Interviewer: The target is a cupin type-2 domain-containing protein from the Terrabacteria group.

Target sequence: MYYYSYMYPYQYYSNAPMYAYDRQPVYPYFPGPFDRGESNGYWYPQYEDERITLKDYGKQPFVVNIEEAAEQNNTFRTALWTGNHLQVTLMSIPVGGDIGLEVHPDVDQFLRIEEGEGVVKMGDSESNLTFQRNVTEDFAIMVPAGKWHNVINTGNEPLKLYSIYAPPEHPFGTVHRTKTEAMAAENQS

Starting minibinder: VPRASLEENGRIYFPDGMTEEQIVEDRRKILEWLEQNPAAKREADRRRAEAKAAHKARKRGRR

Predicted structure:
Amino acid sequence: MYYYSYMYPYQYYSNAPMYAYDRQPVYPYFPGPFDRGESNGYWYPQYEDERITLKDYGKQPFVVNIEEAAEQNNTFRTALWTGNHLQVTLMSIPVGGDIGLEVHPDVDQFLRIEEGEGVVKMGDSESNLTFQRNVTEDFAIMVPAGKWHNVINTGNEPLKLYSIYAPPEHPFGTVHRTKTEAMAAENQS
Amino acid sequence: VPRASLEENGRIYFPDGMTEEQIVEDRRKILEWLEQNPAAKREADRRRAEAKAAHKARKRGRR
Repeated sequence: MYYYSYMYPYQYYSNAPMYAYDRQPVYPYFPGPFDRGESNGYWYPQYEDERITLKDYGKQPFVVNIEEAAEQNNTFRTALWTGNHLQVTLMSIPVGGDIGLEVHPDVDQFLRIEEGEGVVKMGDSESNLTFQRNVTEDFAIMVPAGKWHNVINTGNEPLKLYSIYAPPEHPFGTVHRTKTEAMAAENQS
Repeated sequence: VPRASLEENGRIYFPDGMTEEQIVEDRRKILEWLEQNPAAKREADRRRAEAKAAHKARKRGRR
């Protein structure tokens, strides 16, 4: 049987409301590109994006918008908070890249995808990764100690995530700009 | 051998039972097909951007 397309997005739109006359008053329309104006809203020249300083805040009390921190990060790995019992890192995985197949014998790892899409592989041996899941924004990934795992960026944009190691895995203040840099650091230790 | 597929939301789905090498290869084949089919590529890119924007809007509005 040959494929027939269900690429009929109009089925969605044919059921859309017909309030073309009394549009949403917010701004996507009024006075947006649809009516006759260039601007579709009003904004103040107030700064609206305060960049988070990405560094290891250590064992200090700390509160952060973790989604914004992860999306802002452009390094392969940046330690954000290293305590006695857990460590939070931010990761950005380039298009076509991956975290790297690895195992942590004595560390549980939590990962949360904040932007992008990928595939998670896990298994009991390096050559037998039988667990597989597609992941995207807001997916959580739990990797038990001793489980081989990798996360592959299968999307068309950088995969932004944060990871929690329990106990800490990397030195305080770790920054790896690239996967190659991360692998080089592993070999020197 | 299971095969990856291009979903309606413009994302590529990878069924269970694929090796990492197969995932990389099937992704490459789908991307190559999209480059050879510009209208399909534009539509897939548009749908993916719409799904991402809708998800972020719902997330911020839920509380």

Designer: Every complex discussed here is a computed model, so the binding outcomes are predictions rather than measurements.

Interviewer: The first mutant is F14H/R47Q. What do those binder residues touch?

Designer: F14, in a loop, packs against target V119 and T154, and its backbone hydrogen-bonds to target Q132 and N134. R47, in helix 2, has no lasting contact. The result is a large predicted loss, with no reliable placement of the binder. Polar histidine may suit that packing site poorly, though R47Q could contribute.

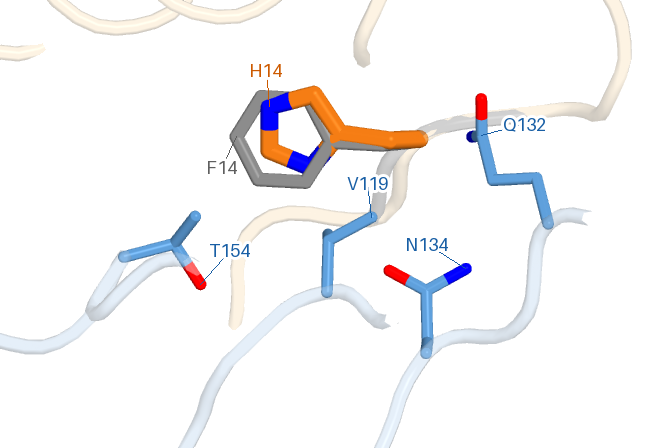
F14H beside target V119, Q132, N134 and T154, with the old side chain gray, the new one orange and target residues blue. Throughout, dashed lines are the polar contacts of just the one model drawn; only those that persist from model to model count as bonds in the text.

Interviewer: What about E20S/A51S?

Designer: E20, in helix 1, rests against target K121 and I152 and hydrogen-bonds to target N150, while A51 in helix 2 makes no consistent contact. The pair is expected to help greatly and becomes the current lead. S20 only grazes K121 and I152, and S51 stays clear, but the binder shifts and its M18 backbone gains a hydrogen bond to target Q132. A smaller residue 20 may let it settle better, although neither mutation is tested alone.

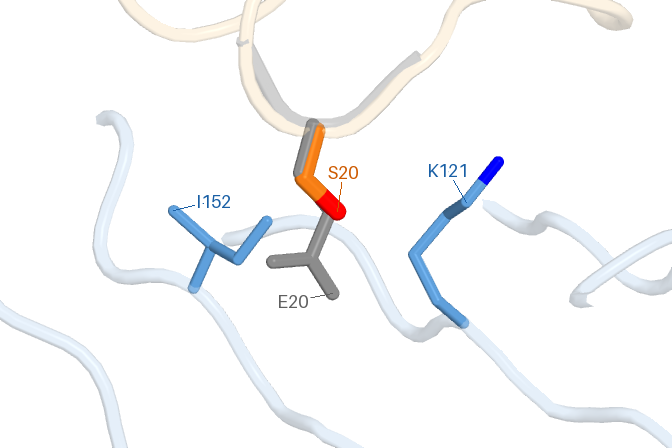
E20S with target K121 and I152.

Interviewer: How does P2A/K52P compare with that lead?

Designer: P2 is a loop residue with no regular partner. K52, in helix 2, lies against target E115 and forms salt bridges with it and E157. This mutant is computed to be strongly unfavorable, and its position on the target becomes uncertain. Proline removes the charge and tends to break helices, so K52P is the likelier cause.

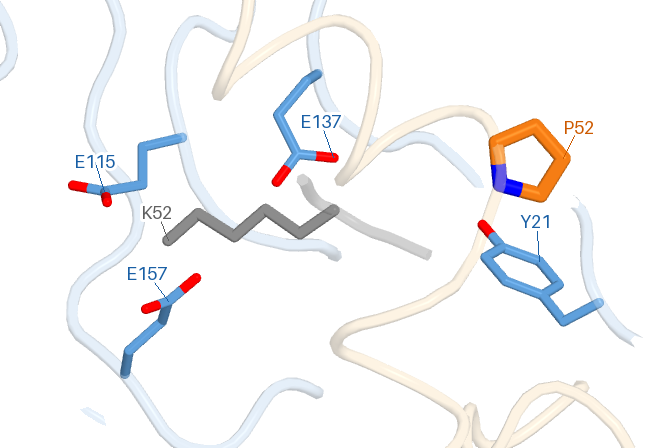
K52P near target E115, E137 and E157.

Interviewer: And F14E/R27K?

Designer: F14 covers target V119 and T154. R27, in helix 1, also packs against T154 and hydrogen-bonds to the target backbone at T154 and G155. Changing both is expected to hurt badly, and no convincing complex emerges. Glutamate would put a charge against nonpolar V119, and lysine offers less hydrogen-bonding scope than arginine. Either could be responsible.

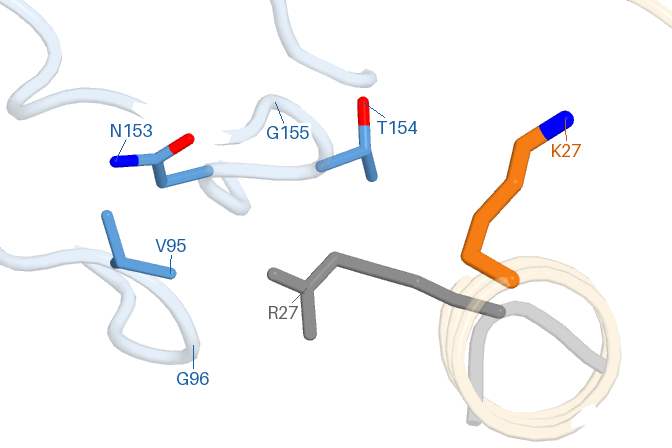
R27K near target G96, T154 and G155.

Interviewer: What happens with E8P?

Designer: E8 sits in a loop without a stable target contact. The mutation gives a predicted loss. P8 has no partner either, but the binder moves and its M18 loses the backbone hydrogen bond to target Q132. Any effect is presumably indirect, through the shape of the loop.

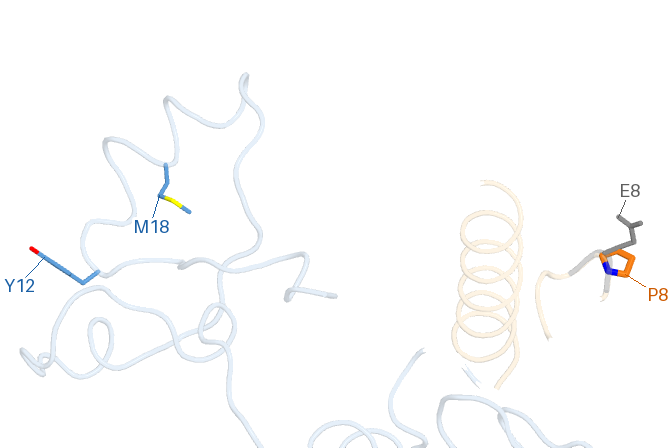
E8P with the target's Y12 and M18.

Interviewer: Next is R11K/R47L.

Designer: R11, on strand 2, packs against target E117 and T136, hydrogen-bonds to T136 and forms salt bridges with E117 and E137. R47 has no steady partner. The pair is computed to be unfavorable. In a shifted pose, K11 keeps the T136 hydrogen bond, the E137 bridge and the E117 packing, but gives up the E117 bridge and the T136 packing. L47 stays out of contact. Arginine's broad charged tip probably spans these glutamates better than lysine's does.

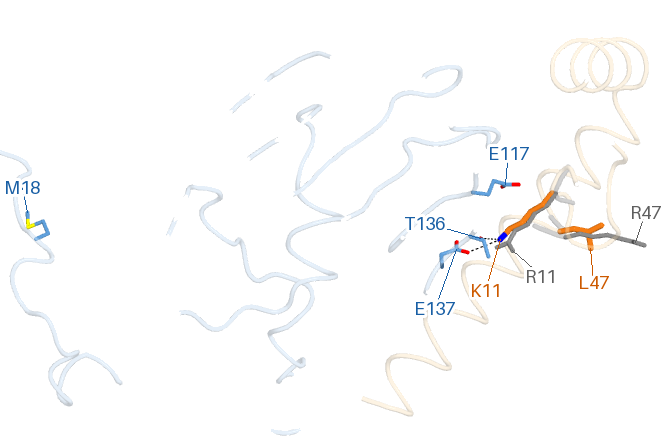
R11K/R47L with target M18, E117, T136 and E137.

Interviewer: How does M18D/Q36F fare?

Designer: The binder's M18, in a loop, hydrogen-bonds through its backbone to target K121 and Q132. Q36, in helix 1, has no persistent contact. This is a large predicted loss, without a dependable pose. Aspartate could make the same backbone bonds, so the contacts don't explain it. Either mutation might disturb the binder's own structure.

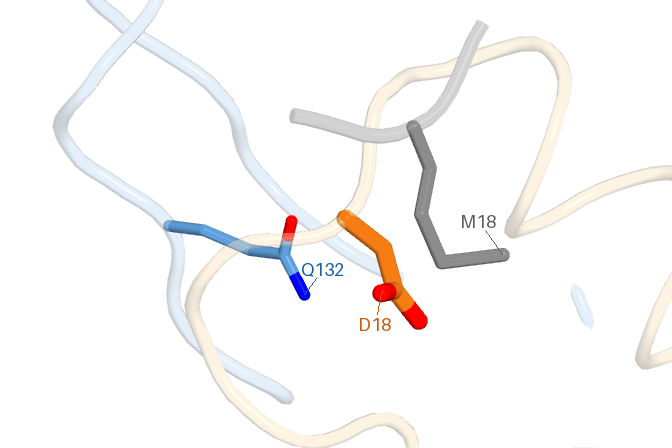
M18D with target Q132.

Interviewer: What about R27Y?

Designer: R27 lies against target T154 and bonds to the backbone of T154 and G155. Tyrosine is expected to help, and this mutant becomes the current lead. Y27 packs against target G96 and T154 and hydrogen-bonds to the backbone of G96 and G155. Elsewhere, binder D45 gains a hydrogen bond to target N156, while binder R11 loses its bond to target T136. Glycines leave the backbone accessible, which may suit a flat ring carrying a hydrogen-bond donor.

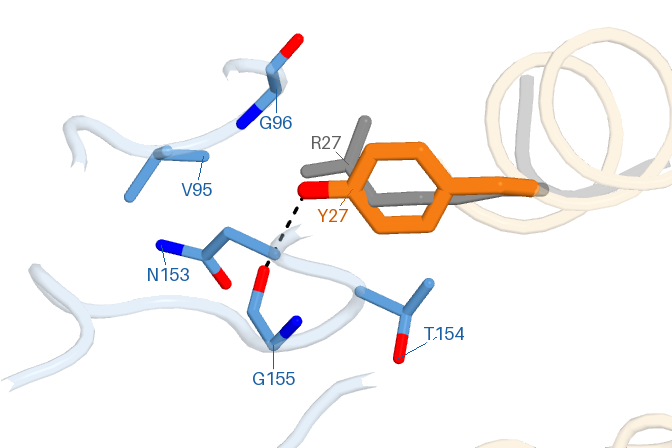
R27Y beside target G96, T154 and G155.

Interviewer: With Y27 in place, what does R48S do?

Designer: R48, in helix 2, forms salt bridges with target E117 and E157, hydrogen-bonds to N156 and packs against N156 and E157. Serine is computed to be highly unfavorable, leaving the binding mode unresolved. It is short and neutral, so it probably can neither reach those glutamates nor offset their charge.

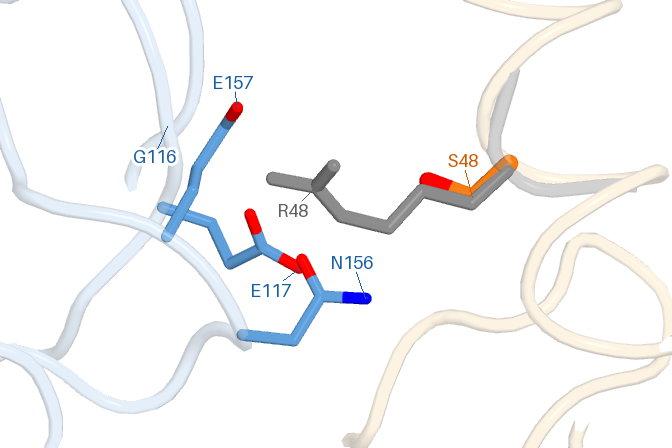
R48S near target E117, N156 and E157.

Interviewer: And R48N/R60G?

Designer: R48 is engaged with target E117, N156 and E157, whereas R60, late in helix 2, has no consistent contact. The predicted loss is large, with no trustworthy pose. Asparagine can hydrogen-bond but lacks arginine's length and charge. That fits the serine result, although glycine may also loosen the helix end.

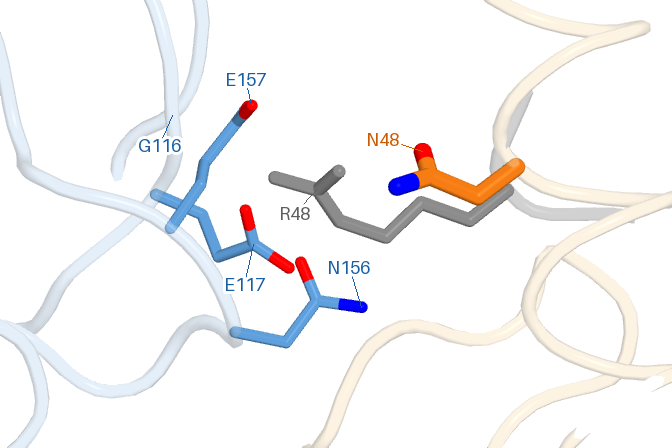
R48N with target E117, N156 and E157.

Interviewer: Then comes M18K/R48Y.

Designer: In this lead, the binder's M18 backbone bonds to target K121, and R48 bridges target E117 and E157. The combination is expected to hurt severely, and the binder finds no clear placement. Tyrosine has bulk but cannot form salt bridges, again suggesting that charge matters at 48. A lysine close to target K121 could add repulsion.

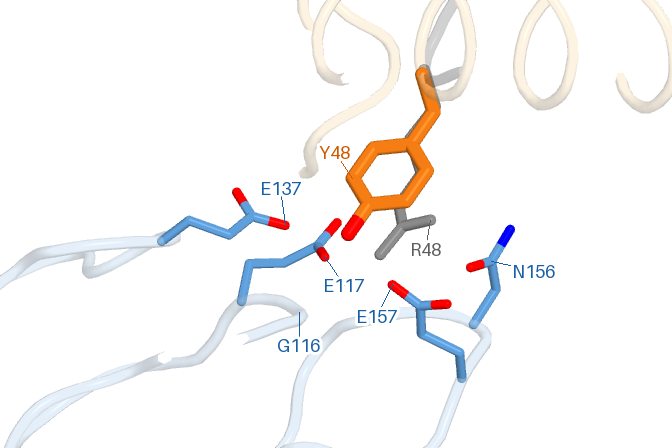
R48Y among target E117, E137, N156 and E157.

Interviewer: What do the predictions say about I12E/F14M?

Designer: I12, on strand 2, just brushes target N134 and T154, while F14 packs against target V119 and T154. They give a large predicted loss and no credible complex. Methionine is hydrophobic but may not replace a rigid ring, and a charge at 12 could unsettle the strand. The effects can't be separated.

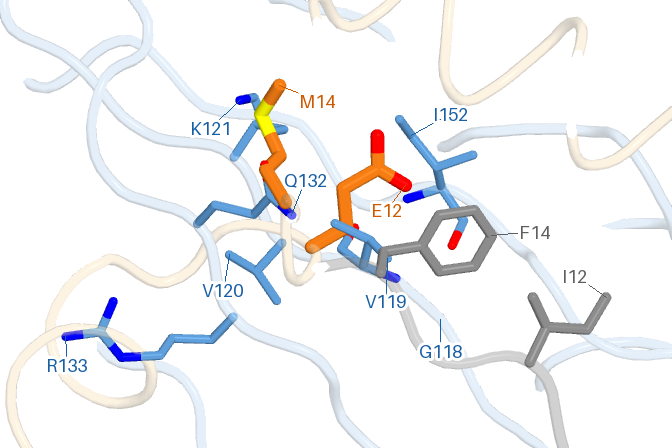
I12E/F14M near target V119, K121, Q132 and I152.

Interviewer: How about Y27E?

Designer: Y27 rests on target G96 and T154 and bonds to the backbone of G96 and G155. Glutamate is computed to be very unfavorable, with no well-defined pose. Unlike arginine or tyrosine, a charged glutamate cannot donate a hydrogen bond, so it is probably a poor partner for backbone carbonyls.

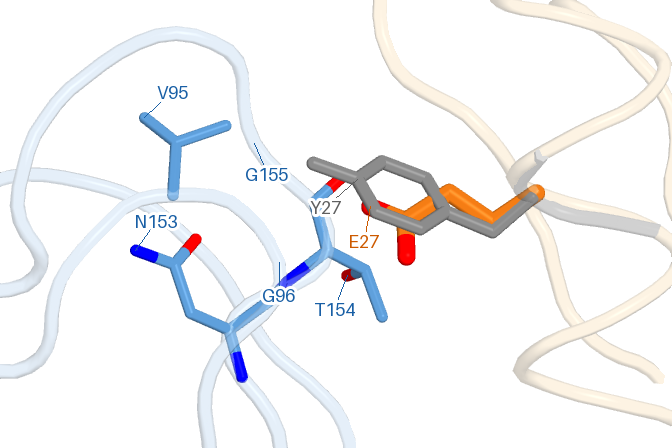
Y27E next to target G96, T154 and G155.

Interviewer: And Y13E/F14V?

Designer: Y13, on strand 2, packs against target N134, and neighboring F14 against target V119 and T154. Replacing them is expected to hurt a great deal, and the model cannot place the binder with confidence. Valine likely falls short of the surface that phenylalanine covers, while glutamate strips the ring from N134. Both may contribute.

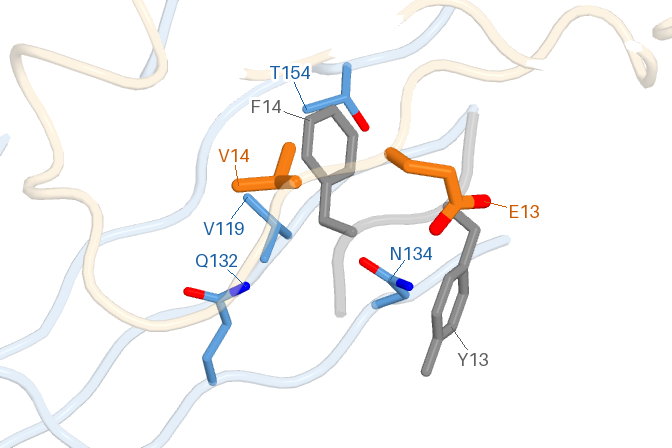
Y13E/F14V with target V119, Q132, N134 and T154.

Interviewer: What does I12K/R60L do?

Designer: I12 has only glancing contact with target N134 and T154, and R60 has no stable partner. The mutant is a large predicted loss, lacking a reliable pose. Such light contacts don't account for that. Both mutants that put a charge at 12 fare badly, so isoleucine may support the binder's fold, but each carries another mutation.

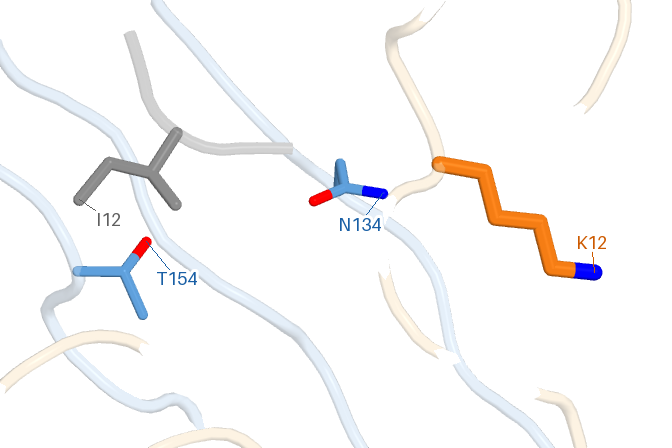
I12K near target N134 and T154.

Interviewer: What about R11K by itself?

Designer: R11 now packs against target E117 and T136 and forms salt bridges with E117 and E137. Lysine is computed to be strongly unfavorable, and no dependable complex forms. Positive charge alone is apparently insufficient, so arginine's reach and shape likely matter. The loss exceeds that of R11K/R47L, but that mutant comes from a different lead.

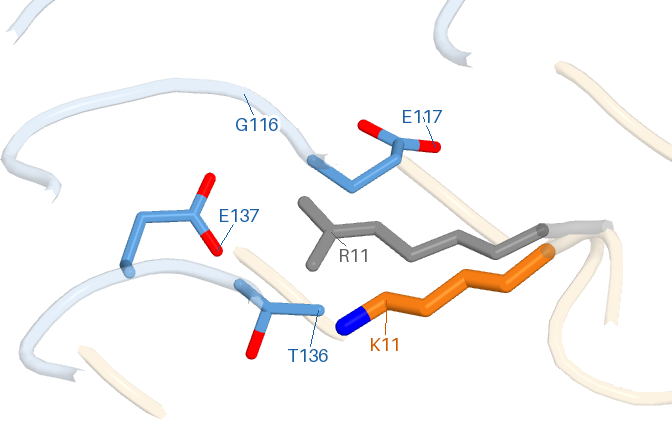
R11K with target E117, T136 and E137.

Interviewer: How does E8P/Y27H turn out?

Designer: E8 has no regular target contact, and Y27 packs against target G96 and T154 while bonding to the backbone of G96 and G155. The pair brings a predicted gain and becomes the current lead. H27 packs against T154 and hydrogen-bonds to the backbone of T154 and G155, and P8 has no partner. Binder R11 gains a bond to the target G116 backbone, and binder I23 now packs against target V119. The smaller ring may allow a closer fit. E8P alone is a predicted loss in an earlier lead, which points toward histidine, but proline could behave differently here.

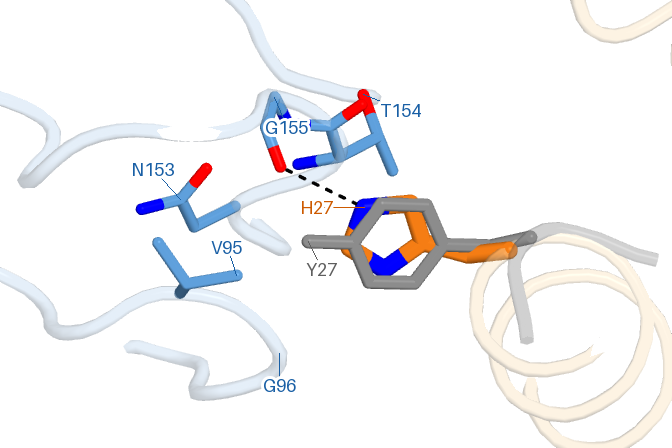
Y27H beside target G96, T154 and G155.

Interviewer: And F14N/R48S?

Designer: F14 still covers target V119 and T154, and R48 still engages target E117, N156 and E157. This mutant is expected to hurt heavily, with the binder's placement left uncertain. R48S alone is a large predicted loss in the previous lead, so it may be enough, and polar asparagine probably weakens the packing at 14 too.

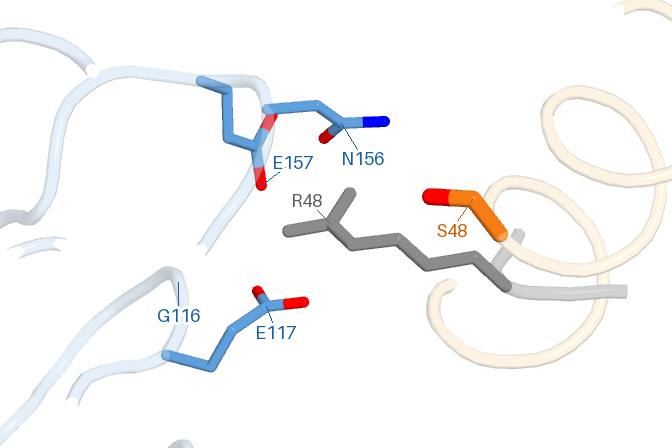
R48S beside target E117, N156 and E157.

Interviewer: Which design comes out best overall?

Designer: The one carrying E8P/E20S/R27H/A51S. It has a confidently modeled interface and a large predicted gain over the start.

Its sequence is: VPRASLEPNGRIYFPDGMTSEQIVEDHRKILEWLEQNPAAKREADRRRAESKAAHKARKRGRR

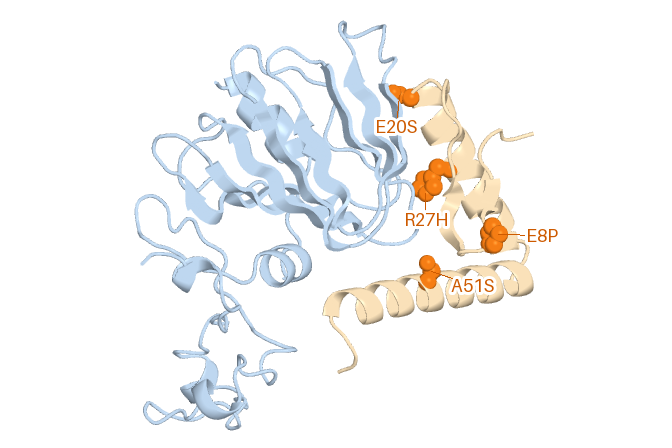
The whole final complex, with the target pale blue, the binder pale orange and side chains that differ from the start as orange spheres.

Interviewer: So what does this target want from a binder?

Designer: The predictions favor long, positive side chains facing its acidic surface. The clearest cases are binder R11, against target E117 and E137, and binder R48, against target E117 and E157. Along helix 2, K52 pairs with target E115, E137 and E157, and K59 with target E67 and D138, while D45 and H55 hydrogen-bond to target N156 and D138, respectively.

They also favor keeping binder F14 over target V119 and T154, although it is never changed alone. Around it, binder Y13 packs against target N134, binder I23 meets target V119 and K121, and the backbone of binder residues 14, 15 and 18 bonds to the target's strands. Position 27 does best with a ring that can donate a hydrogen bond to the target backbone around G155, and a small residue may suit position 20.

The predictions argue against lysine at 11, neutral residues at 48 and glutamate at 27. With less certainty, because the mutations come in pairs, they also discourage replacing F14, putting a charge at 12 or 18, and placing proline at 52.